Target, a glutaredoxin-like protein from Actinomycetes: MADSQASTSPQSSDRQAIEVYWRPGCPFCRRLMRALRGSGLTLREVNIWEDAEAAARVRSVADGNETVPTVFIGDRALVNPSSRQVFAAIGHQPPPRLWDRLRGR

Starting binder, a nanobody (VHH): QVQLQESGGGLVQAGGSLRLSCAASGYTVSTDGMGWYRQAPGKEREFVAAIFPGGSTDYADSVKGRFTISRDNAKNTVYLQMNSLKPEDTAVYYCAAFDEYTNRPLYWGQGTQVTVSS

The predicted pose of the binder on its target:
Amino acid sequence: MADSQASTSPQSSDRQAIEVYWRPGCPFCRRLMRALRGSGLTLREVNIWEDAEAAARVRSVADGNETVPTVFIGDRALVNPSSRQVFAAIGHQPPPRLWDRLRGR
Amino acid sequence: QVQLQESGGGLVQAGGSLRLSCAASGYTVSTDGMGWYRQAPGKEREFVAAIFPGGSTDYADSVKGRFTISRDNAKNTVYLQMNSLKPEDTAVYYCAAFDEYTNRPLYWGQGTQVTVSS
Repeated sequence: MADSQASTSPQSSDRQAIEVYWRPGCPFCRRLMRALRGSGLTLREVNIWEDAEAAARVRSVADGNETVPTVFIGDRALVNPSSRQVFAAIGHQPPPRLWDRLRGR
Repeated sequence: QVQLQESGGGLVQAGGSLRLSCAASGYTVSTDGMGWYRQAPGKEREFVAAIFPGGSTDYADSVKGRFTISRDNAKNTVYLQMNSLKPEDTAVYYCAAFDEYTNRPLYWGQGTQVTVSS
């Protein structure tokens, strides 16, 4: 009896799930989230002012500071990253012009 | 010691223009981020505009296309040019300097009142 269905979990967008920790009134956060949303990435946006555990998580990777934006890719943390640094961390090529991205280029 | 001093507020009719200034001392506007925030009575302070260390800018959706943030590095001053003013732009406007390590608006001016009459 051949049973070749051992691996049923696809490597899905979960490996590219990006958690962006932010706070209200942070232009650095706005800039980063705009760039990441424009690239088609799925973002989980976490407001640290509404979530004490989220704020503590940021402090644990940012030398005790509540530095935002902070991006998590699983357990990997990027403190105050550029969008290019986020793309590099996930293996994503830098996005082309917006119109080209809409055409799948 | 960081000190920020806003000026240029006042009363203006809807559709008019104002230019706010924020003179900084103890902080270098050319290499650090600066922003404008505003607070209407009974509301939380809200983001208006920012100029980043590299010179790029960002604006709240409600002011984009009408407001322009700029800086004059020789005068260590940041400006907010406000055109096509609306009554809903009425607020106390604050200049803010961001802490480079936390990206928090750590230093604030005393504010300047902008009142837009219909």

The site centers on a helical stretch of the target bearing Pro27, Phe28, Arg30, Arg31 and Arg34, flanked by loop residues including Arg23, Gly25, Val68 and Asn80. It offers a hydrophobic patch with a positively charged rim. The nanobody's CDR2 lies against the helix, CDR3 reaches into the loops, and framework residues Tyr37 and Phe47 add contacts of their own.

Every structure and outcome here is a computed prediction, and none comes from measurement. Residues are numbered sequentially along each chain, without an antibody scheme. Each candidate is compared with the baseline, the best design up to that point.

## Candidate 1: F52H

With F52H introduced, the binder's predicted affinity falls sharply. Phe52, in CDR2, rests against the target's Pro27, Phe28 and Arg31, and the variant has no reliable pose. Histidine's smaller, more polar ring probably makes a poor cover for this hydrophobic patch.

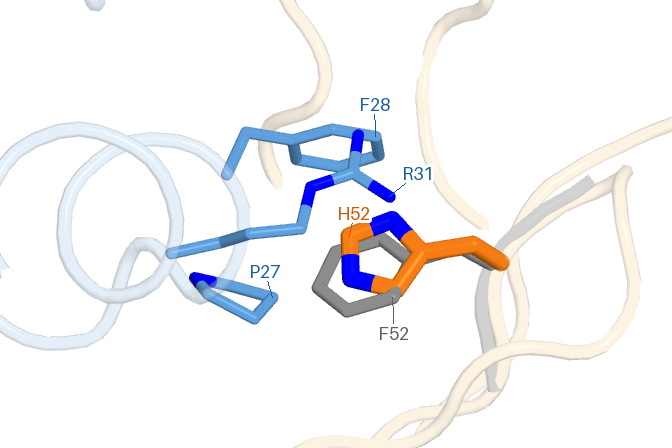
F52H overlaid on the baseline pose near target Pro27, Phe28 and Arg31, with the old side chain gray, the new one orange and target residues blue. Only one of the repeated predictions is pictured each time, with dashes for its possible hydrogen bonds; some don't hold up in repeat predictions, and the text doesn't count them.

## Candidate 2: N103D

Predicted binding by the N103D variant trails far behind the baseline. Asn103, in CDR3, touches the target's Phe28 and hydrogen bonds to Asn80 and the Val68 backbone, while its own backbone bonds to Arg23. With aspartate, no dependable pose emerges. The shape is nearly identical, but the side chain gains a charge and cannot donate hydrogen bonds, which likely upsets this network.

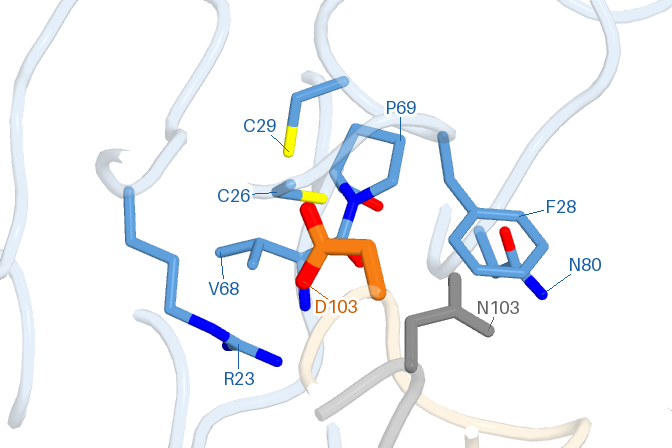
N103D overlaid on the baseline pose near target Arg23, Phe28, Val68 and Asn80.

## Candidate 3: F52M

The F52M variant is modelled to bind much less tightly than the baseline, and its placement is uncertain. Methionine is hydrophobic but flexible and has no ring. This suggests that the target's Pro27, Phe28 and Arg31 need a flat, rigid partner as well as a greasy one.

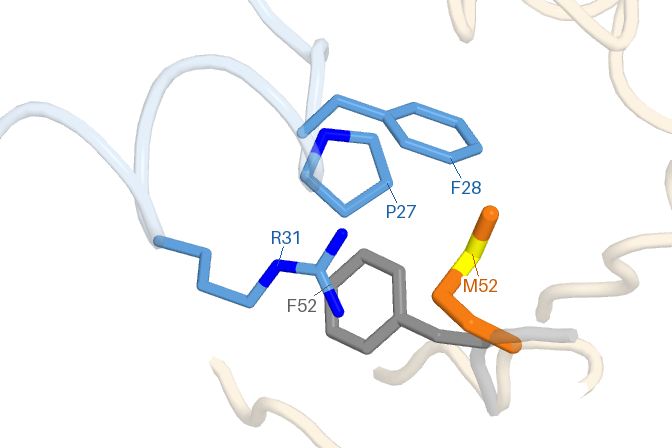
F52M overlaid on the baseline pose near target Pro27, Phe28 and Arg31.

## Candidate 4: G33V + T102S

Carrying G33V + T102S, the predicted complex appears more stable, and this becomes the baseline. In CDR1, Gly33 has no consistent contact, whereas valine reaches the target's Phe28. In CDR3, Thr102 bonds through its backbone to target Arg23 and touches Asn65, while serine only grazes Thr67 and Val68. The binder's Arg104 also loosens from Arg23. Extra hydrophobic packing plausibly outweighs these losses, though neither substitution is tested alone.

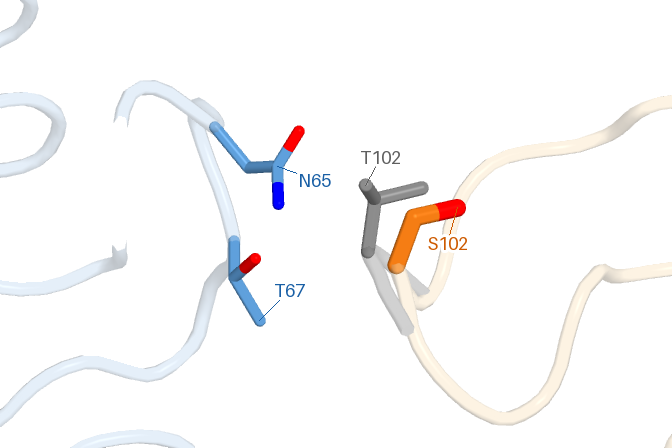
T102S near target Asn65 and Thr67.

## Candidate 5: S56D + N103D

What S56D + N103D produces is far weaker predicted binding, with no settled pose. Ser56, in CDR2, starts out hydrogen bonded to the target's Arg31, where an acid seems reasonable. But N103D is very damaging by itself, so this pair says little about Asp56.

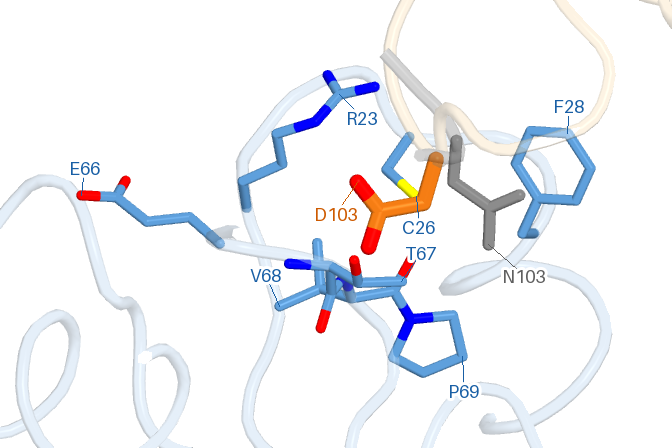
N103D overlaid on the baseline pose near target Arg23, Phe28 and Val68.

## Candidate 6: D58E

D58E against the baseline: much weaker in the prediction. Asp58, in CDR2, forms salt bridges with the target's Arg30 and Arg34. Glutamate keeps the charge, yet the variant cannot be placed with confidence. Its extra carbon may push the carboxylate out of position between the two arginines.

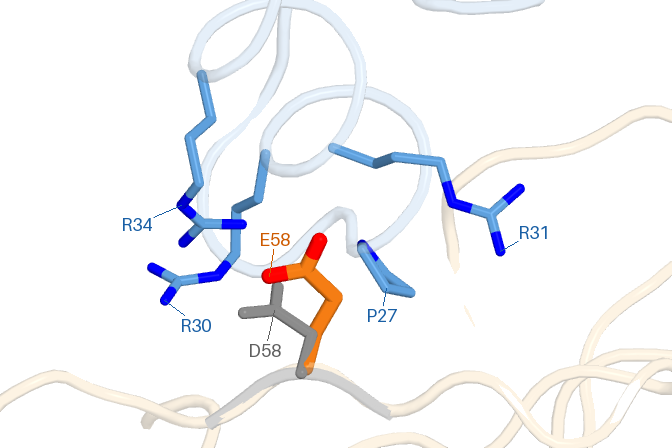
D58E overlaid on the baseline pose near target Arg30 and Arg34.

## Candidate 7: N103D

With N103D introduced alone into the updated baseline, predicted affinity drops steeply and the pose is unresolved. Val33 and Ser102 apparently cannot compensate for disturbing Asn103's bonds to the target's Val68 and Asn80.

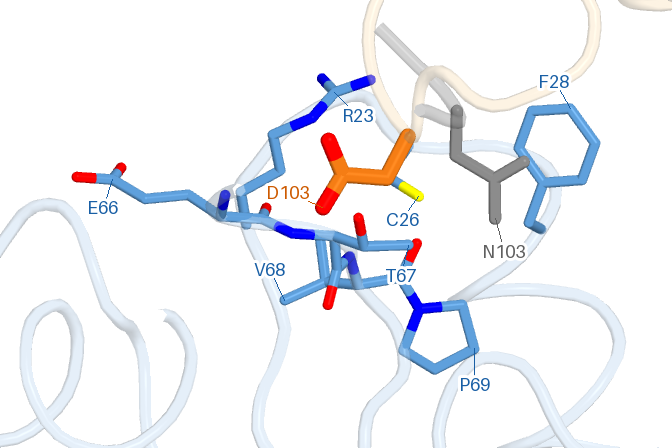
N103D overlaid on the baseline pose near target Arg23, Phe28 and Val68.

## Candidate 8: A50L + Y59D

Computed binding by the A50L + Y59D variant falls well short of the baseline, without a trustworthy pose. Both positions are in CDR2: Ala50 sits against the target's Pro27, and Tyr59 bonds to Arg30 through its backbone. Leucine may crowd the proline, whereas a backbone bond could survive a new side chain, but the pair does not separate these effects.

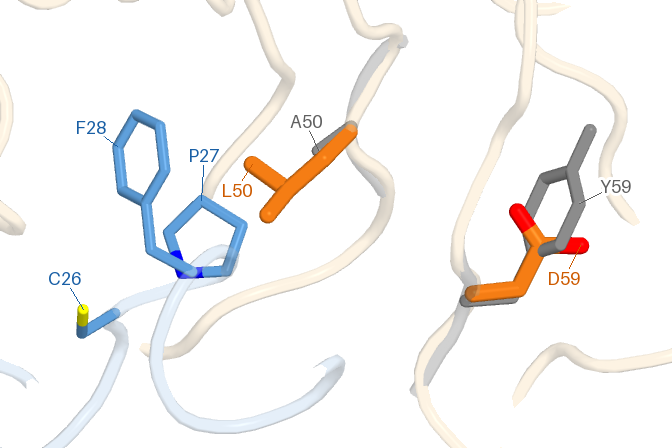
A50L + Y59D overlaid on the baseline pose, with target Cys26, Pro27 and Phe28.

## Candidate 9: F98T + P105I

The F98T + P105I variant is expected to bind far less tightly, and its pose is doubtful. In CDR3, Phe98 covers the target's Pro27 and Phe28, while Pro105 just brushes Arg23. Small, polar threonine would likely leave a gap, and losing proline could also alter the loop.

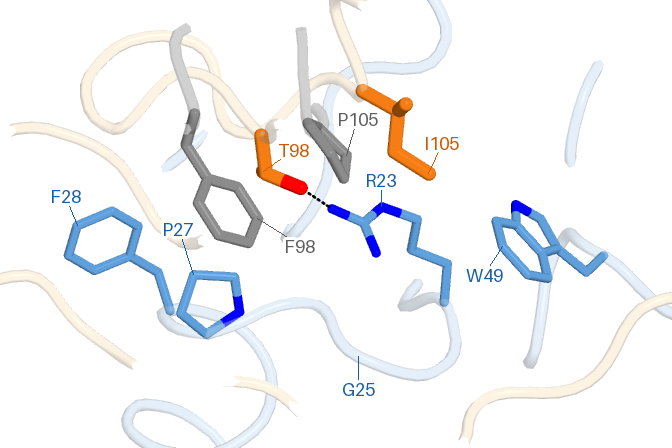
F98T + P105I near target Arg23, Pro27 and Phe28.

## Candidate 10: F98I + R104G

Carrying F98I + R104G, the modelled complex appears much less stable and has no convincing arrangement. Isoleucine stays hydrophobic but lacks the ring that meets the target's Pro27 and Phe28. The binder's Arg104 only skims target Arg23 and Glu66, which points toward position 98, although glycine could also make CDR3 too flexible.

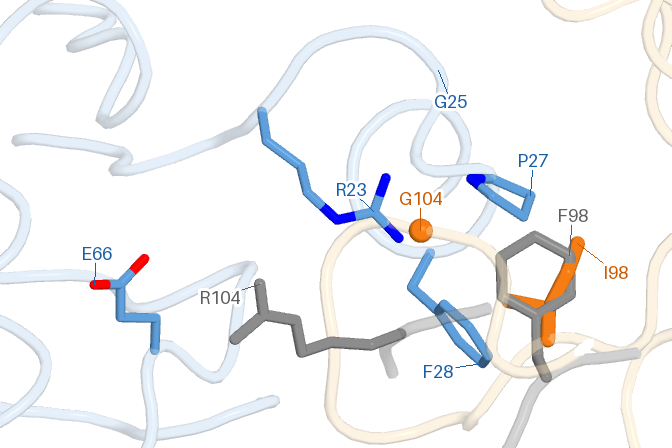
F98I + R104G overlaid on the baseline pose near target Arg23, Pro27, Phe28 and Glu66.

## Candidate 11: G54E + Y101G

G54E + Y101G produces tighter predicted binding, and both are carried forward. In CDR2, Gly54 has no lasting contact, but glutamate forms a salt bridge with the target's Arg31. In CDR3, Tyr101 by now only grazes target Thr67, so glycine gives up little. A like-charge encounter between binder Lys64 and target Arg34 also disappears. Better charge matching is a plausible explanation, though the credit belongs to the pair.

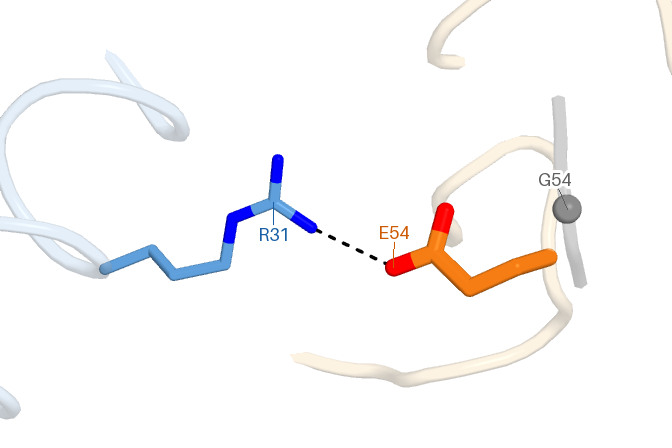
G54E near target Arg31.

## Candidate 12: F52Y + Y59D

F52Y + Y59D against the baseline: about equivalent in predicted binding, so neither is kept. Tyr52 still lies against the target's Pro27 and Arg31, trading the Phe28 contact for a hydrogen bond to the Pro27 backbone. Asp59 retains the backbone bond to Arg30, and the binder's Ser56 regains a hydrogen bond to Arg31. A six-membered aromatic ring seems to suit position 52, and the tolerance of Asp59 here makes Leu50 the likelier problem in candidate 8.

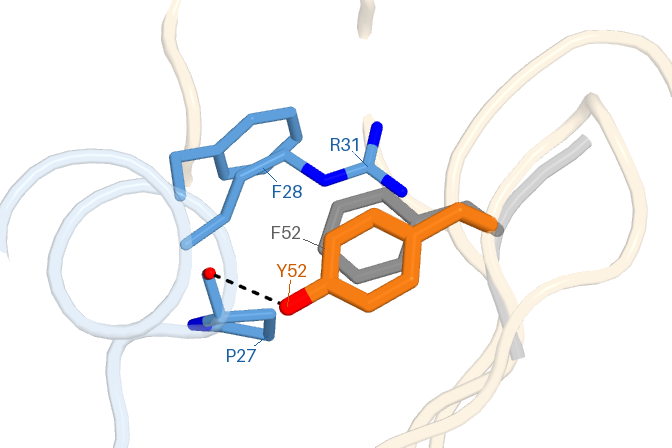
F52Y near target Pro27, Phe28 and Arg31.

## Candidate 13: N103D

With N103D introduced into the baseline that now carries Glu54 and Gly101, predicted affinity again plunges, leaving no clear pose. The target's Arg23 might seem to invite an acid, but Asn103 bonds to it through the backbone. The side chain's partners, Val68 and Asn80, apparently prefer an amide.

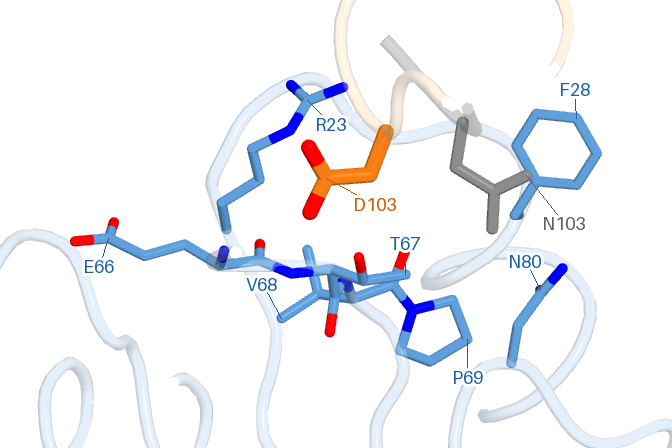
N103D overlaid on the baseline pose near target Arg23, Val68 and Asn80.

## Candidate 14: F52W + F98I

Predicted binding by the F52W + F98I variant lags far behind the baseline, and the pose is unreliable. Both phenylalanines that cover the target's Pro27 and Phe28 change at once. Tryptophan may be too bulky, but F98I also features in an earlier large loss, so the effect of Trp52 remains open.

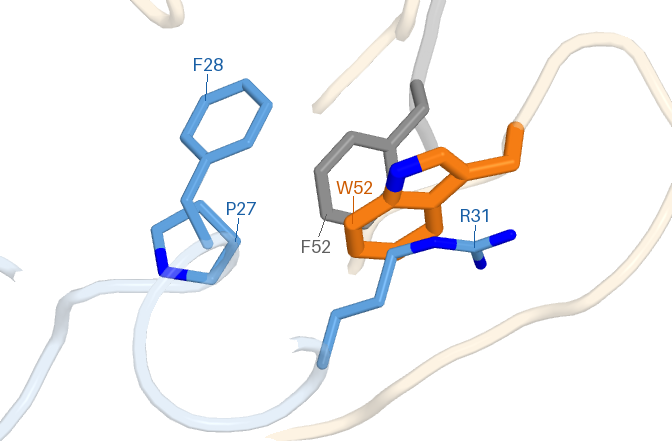
F52W near target Pro27, Phe28 and Arg31.

## Candidate 15: V33L + P105G

The V33L + P105G variant is computed to bind less tightly than the baseline. Leu33 touches the target's Pro27 and Phe28, as Val33 now does, while Gly105 loses proline's faint contact with Arg23. Elsewhere, binder Phe98 loses its contact with Phe28, and Asn103 its bond to Asn80. A larger neighbor or a looser CDR3 could each be displacing those residues.

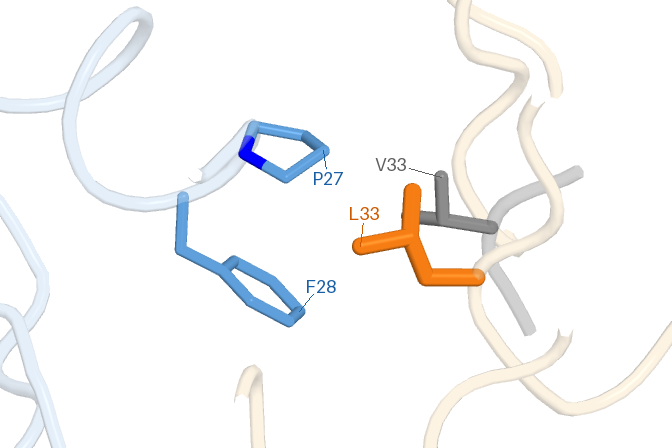
V33L near target Pro27 and Phe28.

## Candidate 16: S56E

Carrying S56E, the predicted complex appears more stable, and it becomes the baseline. Ser56 makes only marginal contact with the target's Arg31 at this stage. Glutamate both lies along that arginine and forms a salt bridge with it. As the only substitution, it earns the credit, probably by combining reach with a complementary charge.

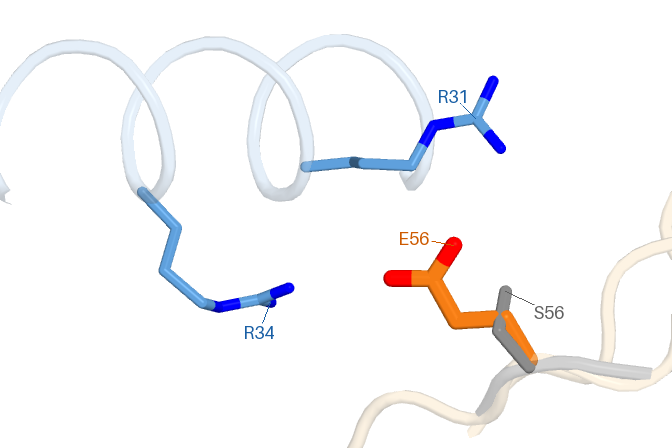
S56E near target Arg31 and Arg34.

## Candidate 17: F52H

F52H again produces far weaker predicted binding and an uncertain pose. Even with the binder's Glu56 holding Arg31 in the baseline, histidine seems unable to replace phenylalanine's packing on the target's Pro27 and Phe28.

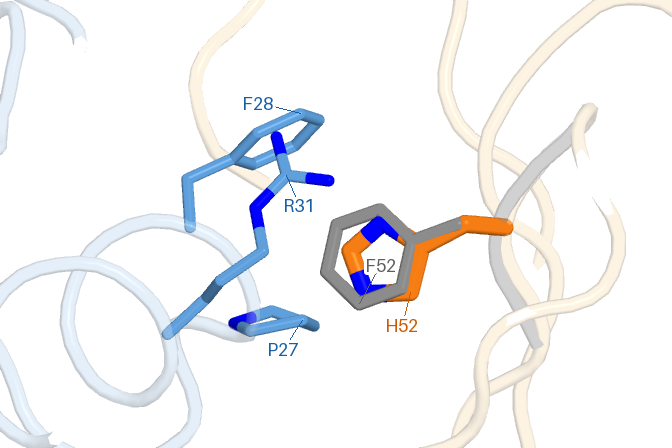
F52H overlaid on the baseline pose near target Pro27, Phe28 and Arg31.

## Candidate 18: F52H + N103D

F52H + N103D against the baseline: far weaker as modelled, with no credible pose. One substitution alters the ring on the target's helix, and the other the hydrogen bonding to its loops. Each is costly alone, and neither rescues the other.

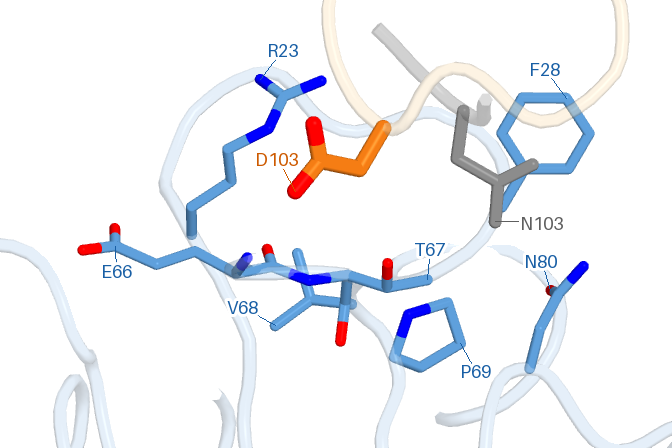
N103D overlaid on the baseline pose near target Arg23, Val68 and Asn80.

## Candidate 19: R104D

With R104D introduced, predicted affinity holds about steady, and the baseline stays. Arg104 makes only glancing contact with the target's Arg23, whereas aspartate forms a salt bridge with it. The contacts do not explain why this brings no clear gain, though exposed charge pairs often add little in water.

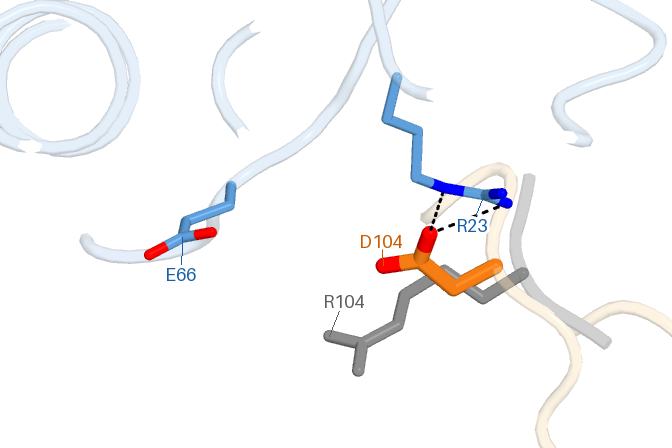
R104D near target Arg23 and Glu66.

## What the target wants

The best design is candidate 16, which carries G33V, G54E, S56E, Y101G and T102S. It is predicted to bind far better than the starting nanobody, with a confidently modelled interface.

Final sequence: QVQLQESGGGLVQAGGSLRLSCAASGYTVSTDVMGWYRQAPGKEREFVAAIFPEGETDYADSVKGRFTISRDNAKNTVYLQMNSLKPEDTAVYYCAAFDEGSNRPLYWGQGTQVTVSS

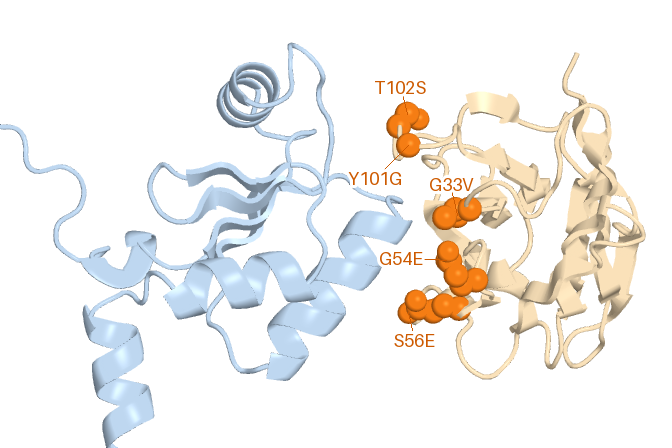
The whole final complex, with the target pale blue, the binder pale orange and side chains that differ from the start as orange spheres.

The predictions favor close hydrophobic cover for the target's Pro27 and Phe28. On the binder, that means phenylalanines at 52 and 98, supported by compact Val33 and Ala50. Tyrosine looks tolerable at 52, while histidine and methionine do not. In the framework, Tyr37 meets the target's Gly25 and Phe47 meets Arg30, though neither is varied.

Along the target's arginines, the predictions favor acids of suitable length: Asp58 for Arg30 and Arg34, and Glu56 for Arg31. Glu54 arrives in an improving pair, but its salt bridge is absent from the final model. In CDR3, they favor the neutral amide of Asn103 beside the target's Val68 and Asn80, while positions 101, 102 and 104 look more permissive.

The clearest things to avoid are aspartate at 103, glutamate at 58 and losing the six-membered ring at 52. On the weaker evidence of paired substitutions, the predictions also discourage replacing Phe98 or Pro105 and enlarging Val33 or Ala50.